Designing a minibinder for an HTH CENPB-type domain

The target is an HTH CENPB-type domain-containing protein from the fungus Didymella exigua CBS 183.55, possibly just one domain of it.

Target sequence: MAPINNALTAIEALDPGEKLVYQEIANQHGVDRSTLARRHKGVQAPQEAKDSNQQKLTQQQEEELVKYIEELTARHIPPTREMIANFASAVAQEPVSESWVTRFINKYSIHLIS

Its site is mostly helical. One stretch of the target presents Q61, E64, L65, Y68, L72 and R75, another presents M83, N86, F87, A90 and V91, and loops add I77, Q93 and P95.

The starting binder has 64 residues: QKSLRELLNEETRELFEILRRYLREGDAEAARRGIEKVVPNPRSRKFALNYLKQLQKELKRSRQ

In silico complex, binder last:
């Protein structure tokens, strides 16, 4: 197993809400930080804002939540912001902020109807 | 053997399935028991149960 693959696996193993620090993981696995960052960024969407480095949910978890919300909307039960916050918090195993909910809604262009 | 991230992904899928089943069947007690069984983290369980209560309330509103 190549050291770079081990480092990428360690990134995937981070706890929810844990901060991703490329330099630290690169040091632990004996790989170049910029190589690790480039490989990891190539898997993500092209957004590299600080908010994506402090993700409460993985990209996969966010996409599953969006799909669930679309199912609710199709059943005429569009969720409230509070409902999204509680469900996201359950998935993240920690409370999500109102700012997080706003960013999530905007990122996926979610239509909320109360 | 499983990483923490893999365990969280499995819990997430089970939670979604329980809540989707609740939408189909309307059995709130089965949904509550499912959440308590599949979500061992007390913090996550509390949020999930709060979500279920909210979903029940919204379903009652939509059916009136």

All structures and outcomes here are predictions from a structural model, plausible but untested by experiment. Each mutant is built on and compared with the working design, the best one so far.

1. What do S44A and Y51F do to the starting binder? Prediction: They stabilize the complex, and both enter the working design. In helix 3, F51 loses the tyrosine's hydrogen bond to target Y68 but still lies against target Y68, M83 and F87. A44 likewise gives up a hydrogen bond to the backbone of target A90. The largely nonpolar patch may prefer a ring without a hydroxyl, though either swap could be responsible.

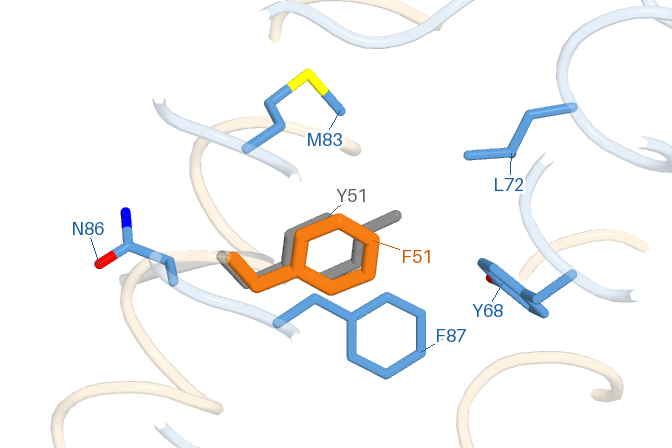
Y51F, with the old side chain in gray, the new in orange, and target residues including Y68, M83 and F87 in blue. Throughout, dashed lines are the polar contacts of just the one model drawn; only those that persist from model to model count as bonds in the text.

2. How do F16H, Q54F, E58I and L59R fare? Prediction: The complex is strongly destabilized, and the binder cannot be placed reliably. In the working design, F16 of helix 1 nestles among target E64, L65, F87 and V91, while L59 meets target I77. Polar replacements probably suit these mostly oily surfaces poorly.

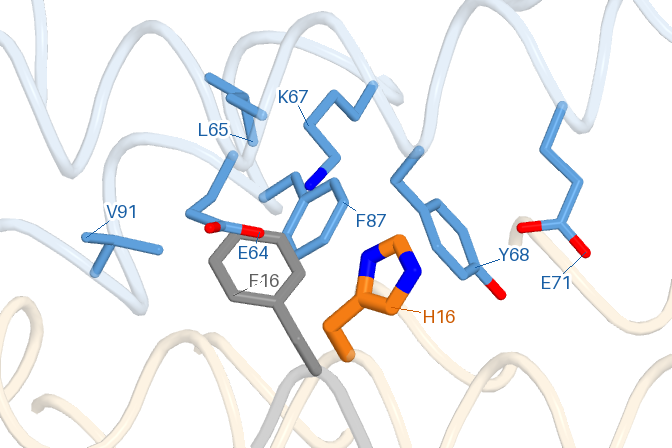
F16H laid onto the earlier pose, near target E64, L65, F87 and V91.

3. What follows from R5I, N9M, L19Y and F51Y? Prediction: This mutant destabilizes the complex. M9 gains contact with target Q60, Q61 and E64, and Y51 recovers the hydrogen bond to target Y68. However, position 19 loses its backbone hydrogen bond to that tyrosine, and binder E11 loses its bond to target Q93. Two extra hydroxyls near the target's aromatic rings may cost more than the new contacts return.

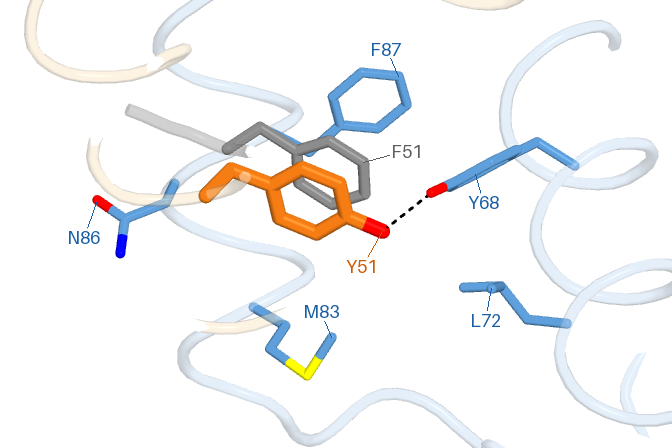
F51Y beside target Y68, M83 and F87.

4. What about L8R, V39F, R43Q and K46R? Prediction: Together they stabilize the complex and join the working design. R8 in helix 1 and F39 in a loop both settle against target Q93, Q43 keeps the contact with target P95, and R46 has no lasting partner. Binder T12 moves its hydrogen bond from target Q61 to the backbone of target V91. Larger side chains covering the target's loop may explain the gain.

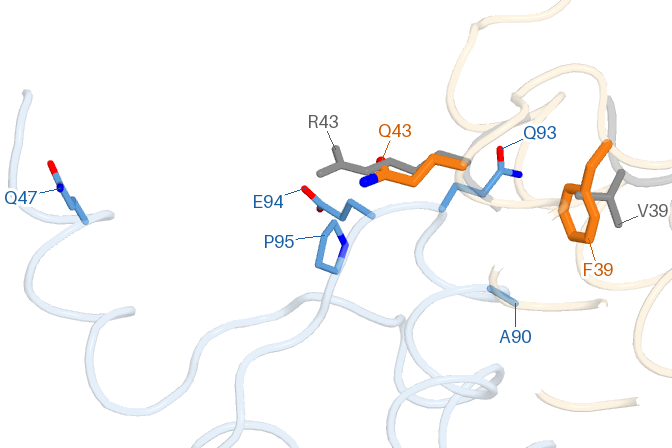
R43Q and V39F near target Q93, E94 and P95.

5. How does the complex respond to F39Y, A44R, N50R and E58Y? Prediction: It is greatly destabilized. In helix 3, Y58 hydrogen-bonds to the backbone of target I77 and P78, and R44 makes a backbone hydrogen bond to target Q93. But the binder shifts, and its residues 8, 11 and 39 loosen their hold on that glutamine. The new bonds may come at the expense of the overall fit.

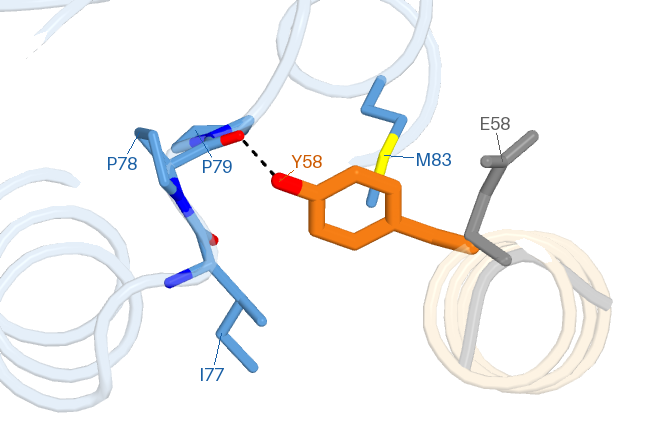
E58Y near target I77, P78, P79 and M83, with the old binder laid onto the new pose.

6. What is the effect of F16L, F47Y, A48R and N50K? Prediction: These swaps destabilize the complex. The smaller L16 no longer reaches target L65 or V91, the pose moves, and binder L19 parts from target F87. Y47 adds contact with target Q93 and E94, and R48 bonds to the backbone of target A90, apparently too little to offset the lost nonpolar packing.

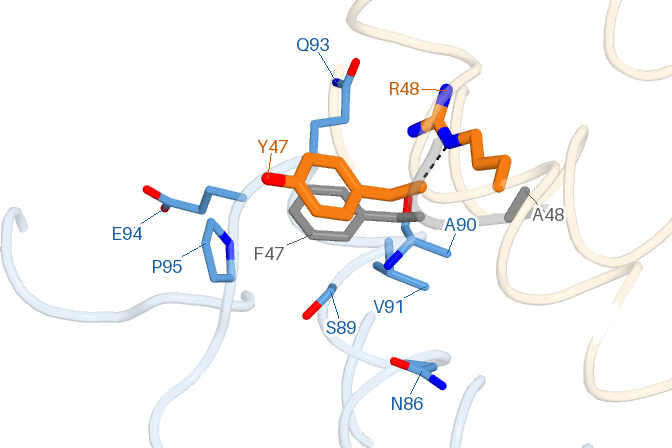
F47Y and A48R beside target S89, A90, Q93 and P95.

7. What happens with L19Y, L23I, F51L and L59F? Prediction: They destabilize the complex severely, leaving no dependable pose. Binder L19, L23 and F51 normally surround target Y68. Although the replacements remain largely hydrophobic, they differ in size or branching, which suggests that shape matters here.

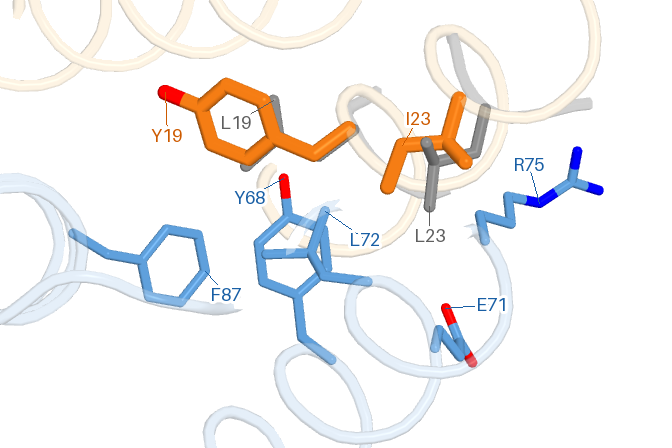
L23I and L19Y near target Y68, L72, R75 and F87.

8. And the pair E11D and L19A? Prediction: A large destabilization results. Both swaps shorten side chains in helix 1. D11 loses the hydrogen bond to target Q93, while A19 loses contact with target F87 and the backbone bond to target Y68. Reach seems to matter at one or both positions.

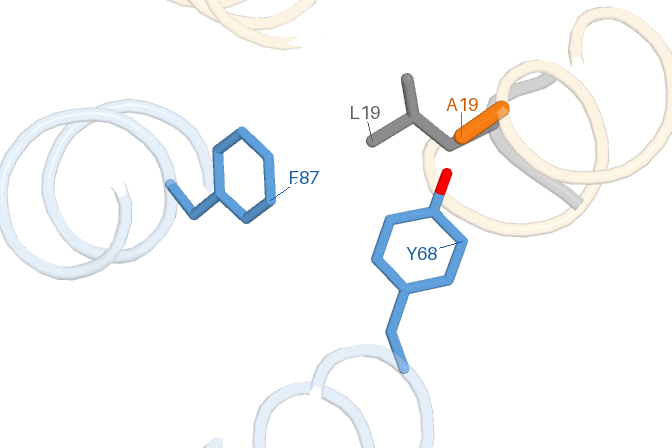
L19A with target Y68 and F87.

9. What comes of F16Y, L23E, F39R and E58T? Prediction: The complex is destabilized. E23 forms a salt bridge with target R75 and a hydrogen bond with target Y68, but gives up leucine's packing, including that against target L72. Y16 bonds to the backbone of target L65 while losing target V91, and T58 no longer reaches target M83. Polar bonds appear to be a poor trade for this nonpolar contact.

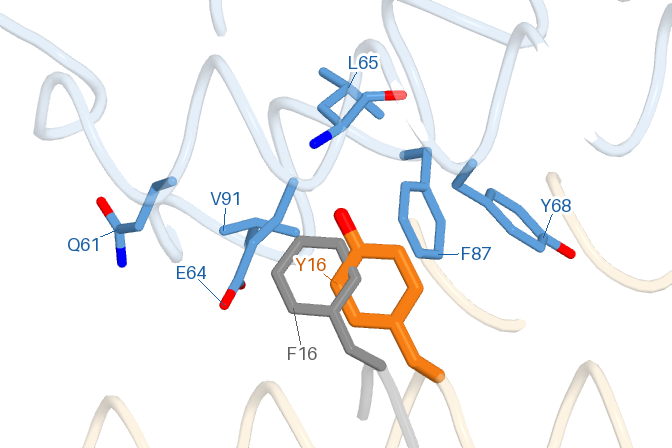
F16Y among target E64, L65, Y68, F87 and V91.

10. Where do L23F, A48G, F51Y and Q54M lead? Prediction: They sharply destabilize the complex. F23 reaches target I77 but loses target Y68 and the backbone bond to target R75, while M54 cannot keep glutamine's hydrogen bond to target N86. Y51 again bonds to target Y68. Flexible glycine may also weaken helix 3, a cost that contacts would not show.

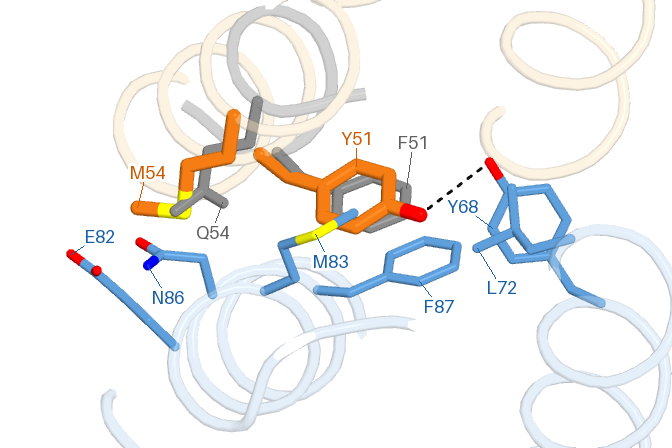
F51Y and Q54M near target Y68, E82, M83 and N86.

11. How do F16I, L19M, R20K and Q43A compare with the working design? Prediction: They destabilize the complex. Neither I16 nor M19 touches target F87, K20 lacks arginine's salt bridge to target E64, and A43 falls short of target P95. Helix 1 covers less of the target's hydrophobic surface, a plausible source of the loss.

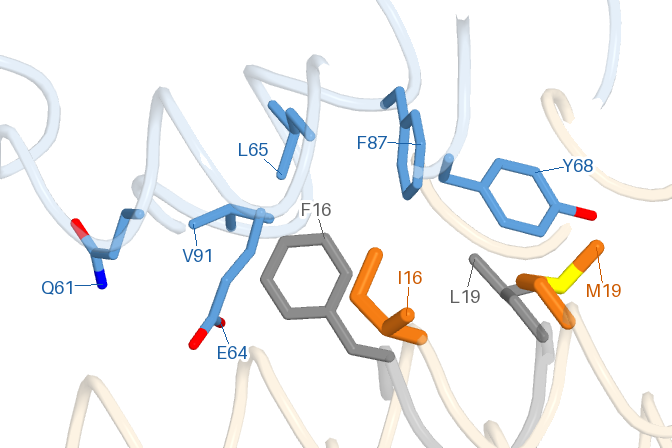
F16I and L19M beside target L65, Y68, F87 and V91.

12. What if F16M, L19F, L23K and F51Y are combined? Prediction: The complex is heavily destabilized, and no clear binding arrangement emerges. Each of the original residues rests on target Y68, F87 or both. Reshaping this cluster while adding a charge probably spoils its fit.

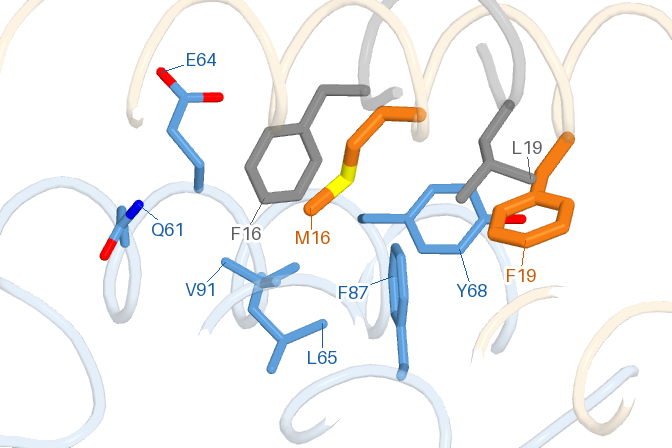
F16M and L19F near target L65, Y68 and F87.

13. What do E11Y, R20A, L23V and A48H bring? Prediction: They destabilize the complex by a wide margin, and the binder's position becomes uncertain. In the working design, E11 bonds to target Q93, R20 pairs with target E64, and L23 lies against target Y68, L72 and R75. Disturbing all three may unmoor helix 1, and H48 could crowd target A90.

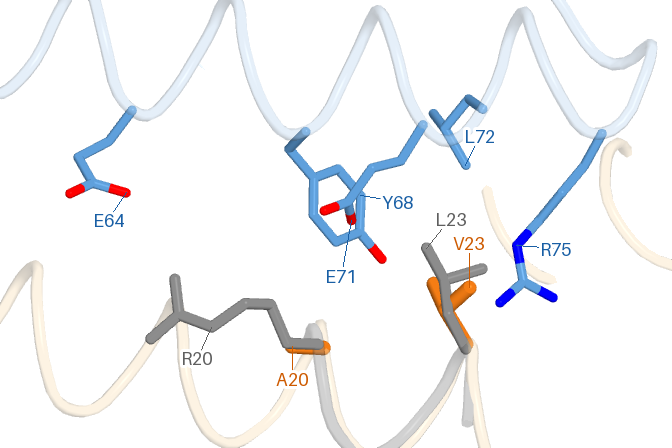
L23V and R20A laid onto the earlier pose, near target E64, Y68, L72 and R75.

14. What do two added hydroxyls, F16Y and F51Y, do? Prediction: The pair strongly destabilizes the complex, with no trustworthy pose remaining. Both original rings touch target F87. Each tyrosine finds a hydrogen bond in other mutants, but burying both polar groups at once may be more than this patch can accommodate.

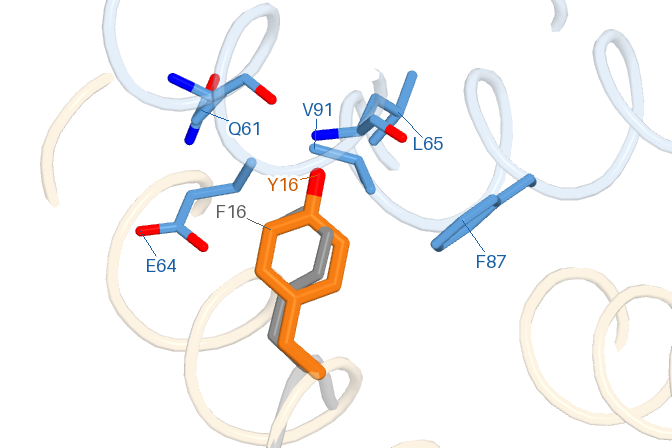
F16Y laid onto the earlier pose, beside target L65, F87 and V91.

15. How about R8Q, F39W, N41S and F47A? Prediction: The mutant destabilizes the complex substantially. In helix 3, A47 keeps target S89 and A90 but cannot span to target N86 and P95 as the ring does. Q8 and W39 both stop packing against target Q93. Thinner coverage around the target's loop is a likely cause.

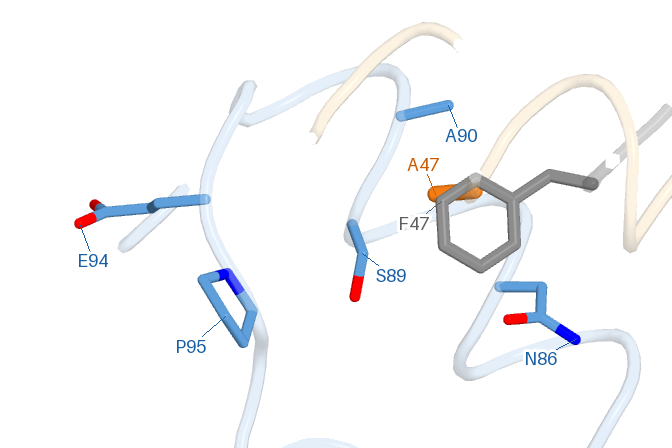
F47A with target N86, S89, A90 and P95.

16. What results from Q1P, T12A, F47H and N50R? Prediction: The complex is stabilized, and the working design takes up all four swaps. H47 lets go of target P95 but stays on target S89 and A90 and hydrogen-bonds to target N86, which R50 now also leans against. A12 loses the bond to the backbone of target V91, and P1 makes no stable contact. Better pairing with the polar asparagine may account for the gain.

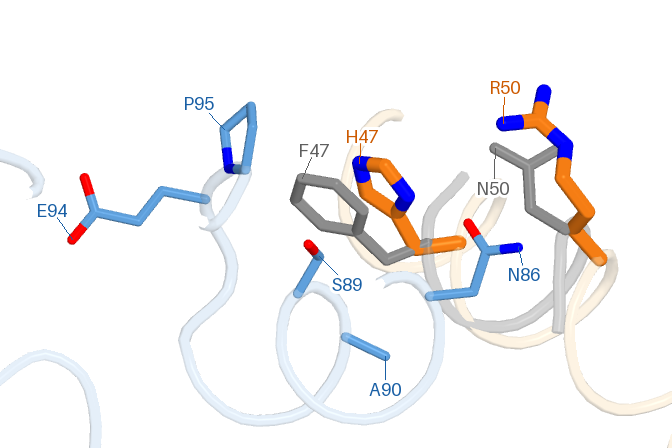
F47H and N50R near target N86, S89 and A90.

Mutant 16 is the best design overall and is predicted to stabilize the complex greatly relative to the start. It carries Q1P, L8R, T12A, V39F, R43Q, S44A, K46R, F47H, N50R and Y51F.

Final sequence: PKSLRELRNEEARELFEILRRYLREGDAEAARRGIEKVFPNPQARRHALRFLKQLQKELKRSRQ

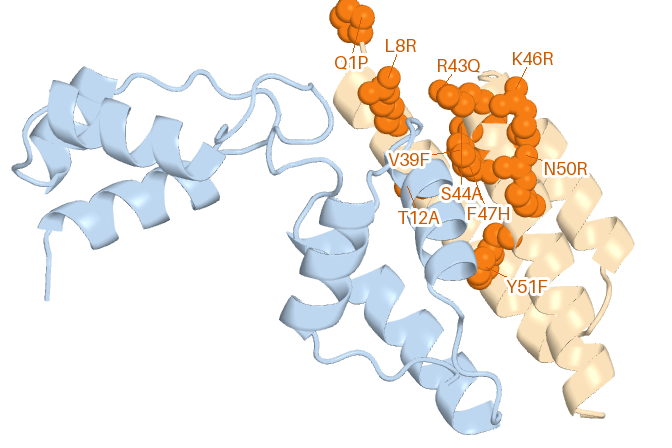
The final complex, with the target in pale blue, the binder in pale orange and side chains that differ from the start as orange spheres.

What does this target want from a binder? The predictions favor a closely fitted hydrophobic center: phenylalanine at binder positions 16 and 51 and leucine at 19 and 23, covering target L65, Y68, L72, M83, F87 and V91. Around it, they favor side chains long enough to reach target Q93 (binder R8, E11 and F39) and polar partners for target N86 (binder H47, R50 and Q54).

They disfavor adding hydroxyls or charges to the four central positions, or changing their size or branching. Every mutant that departs from that set is predicted to destabilize the complex, even when it gains a hydrogen bond or salt bridge. Because no swap is tested alone, these preferences rest on patterns across mutants and are firmer for the center than for the rim.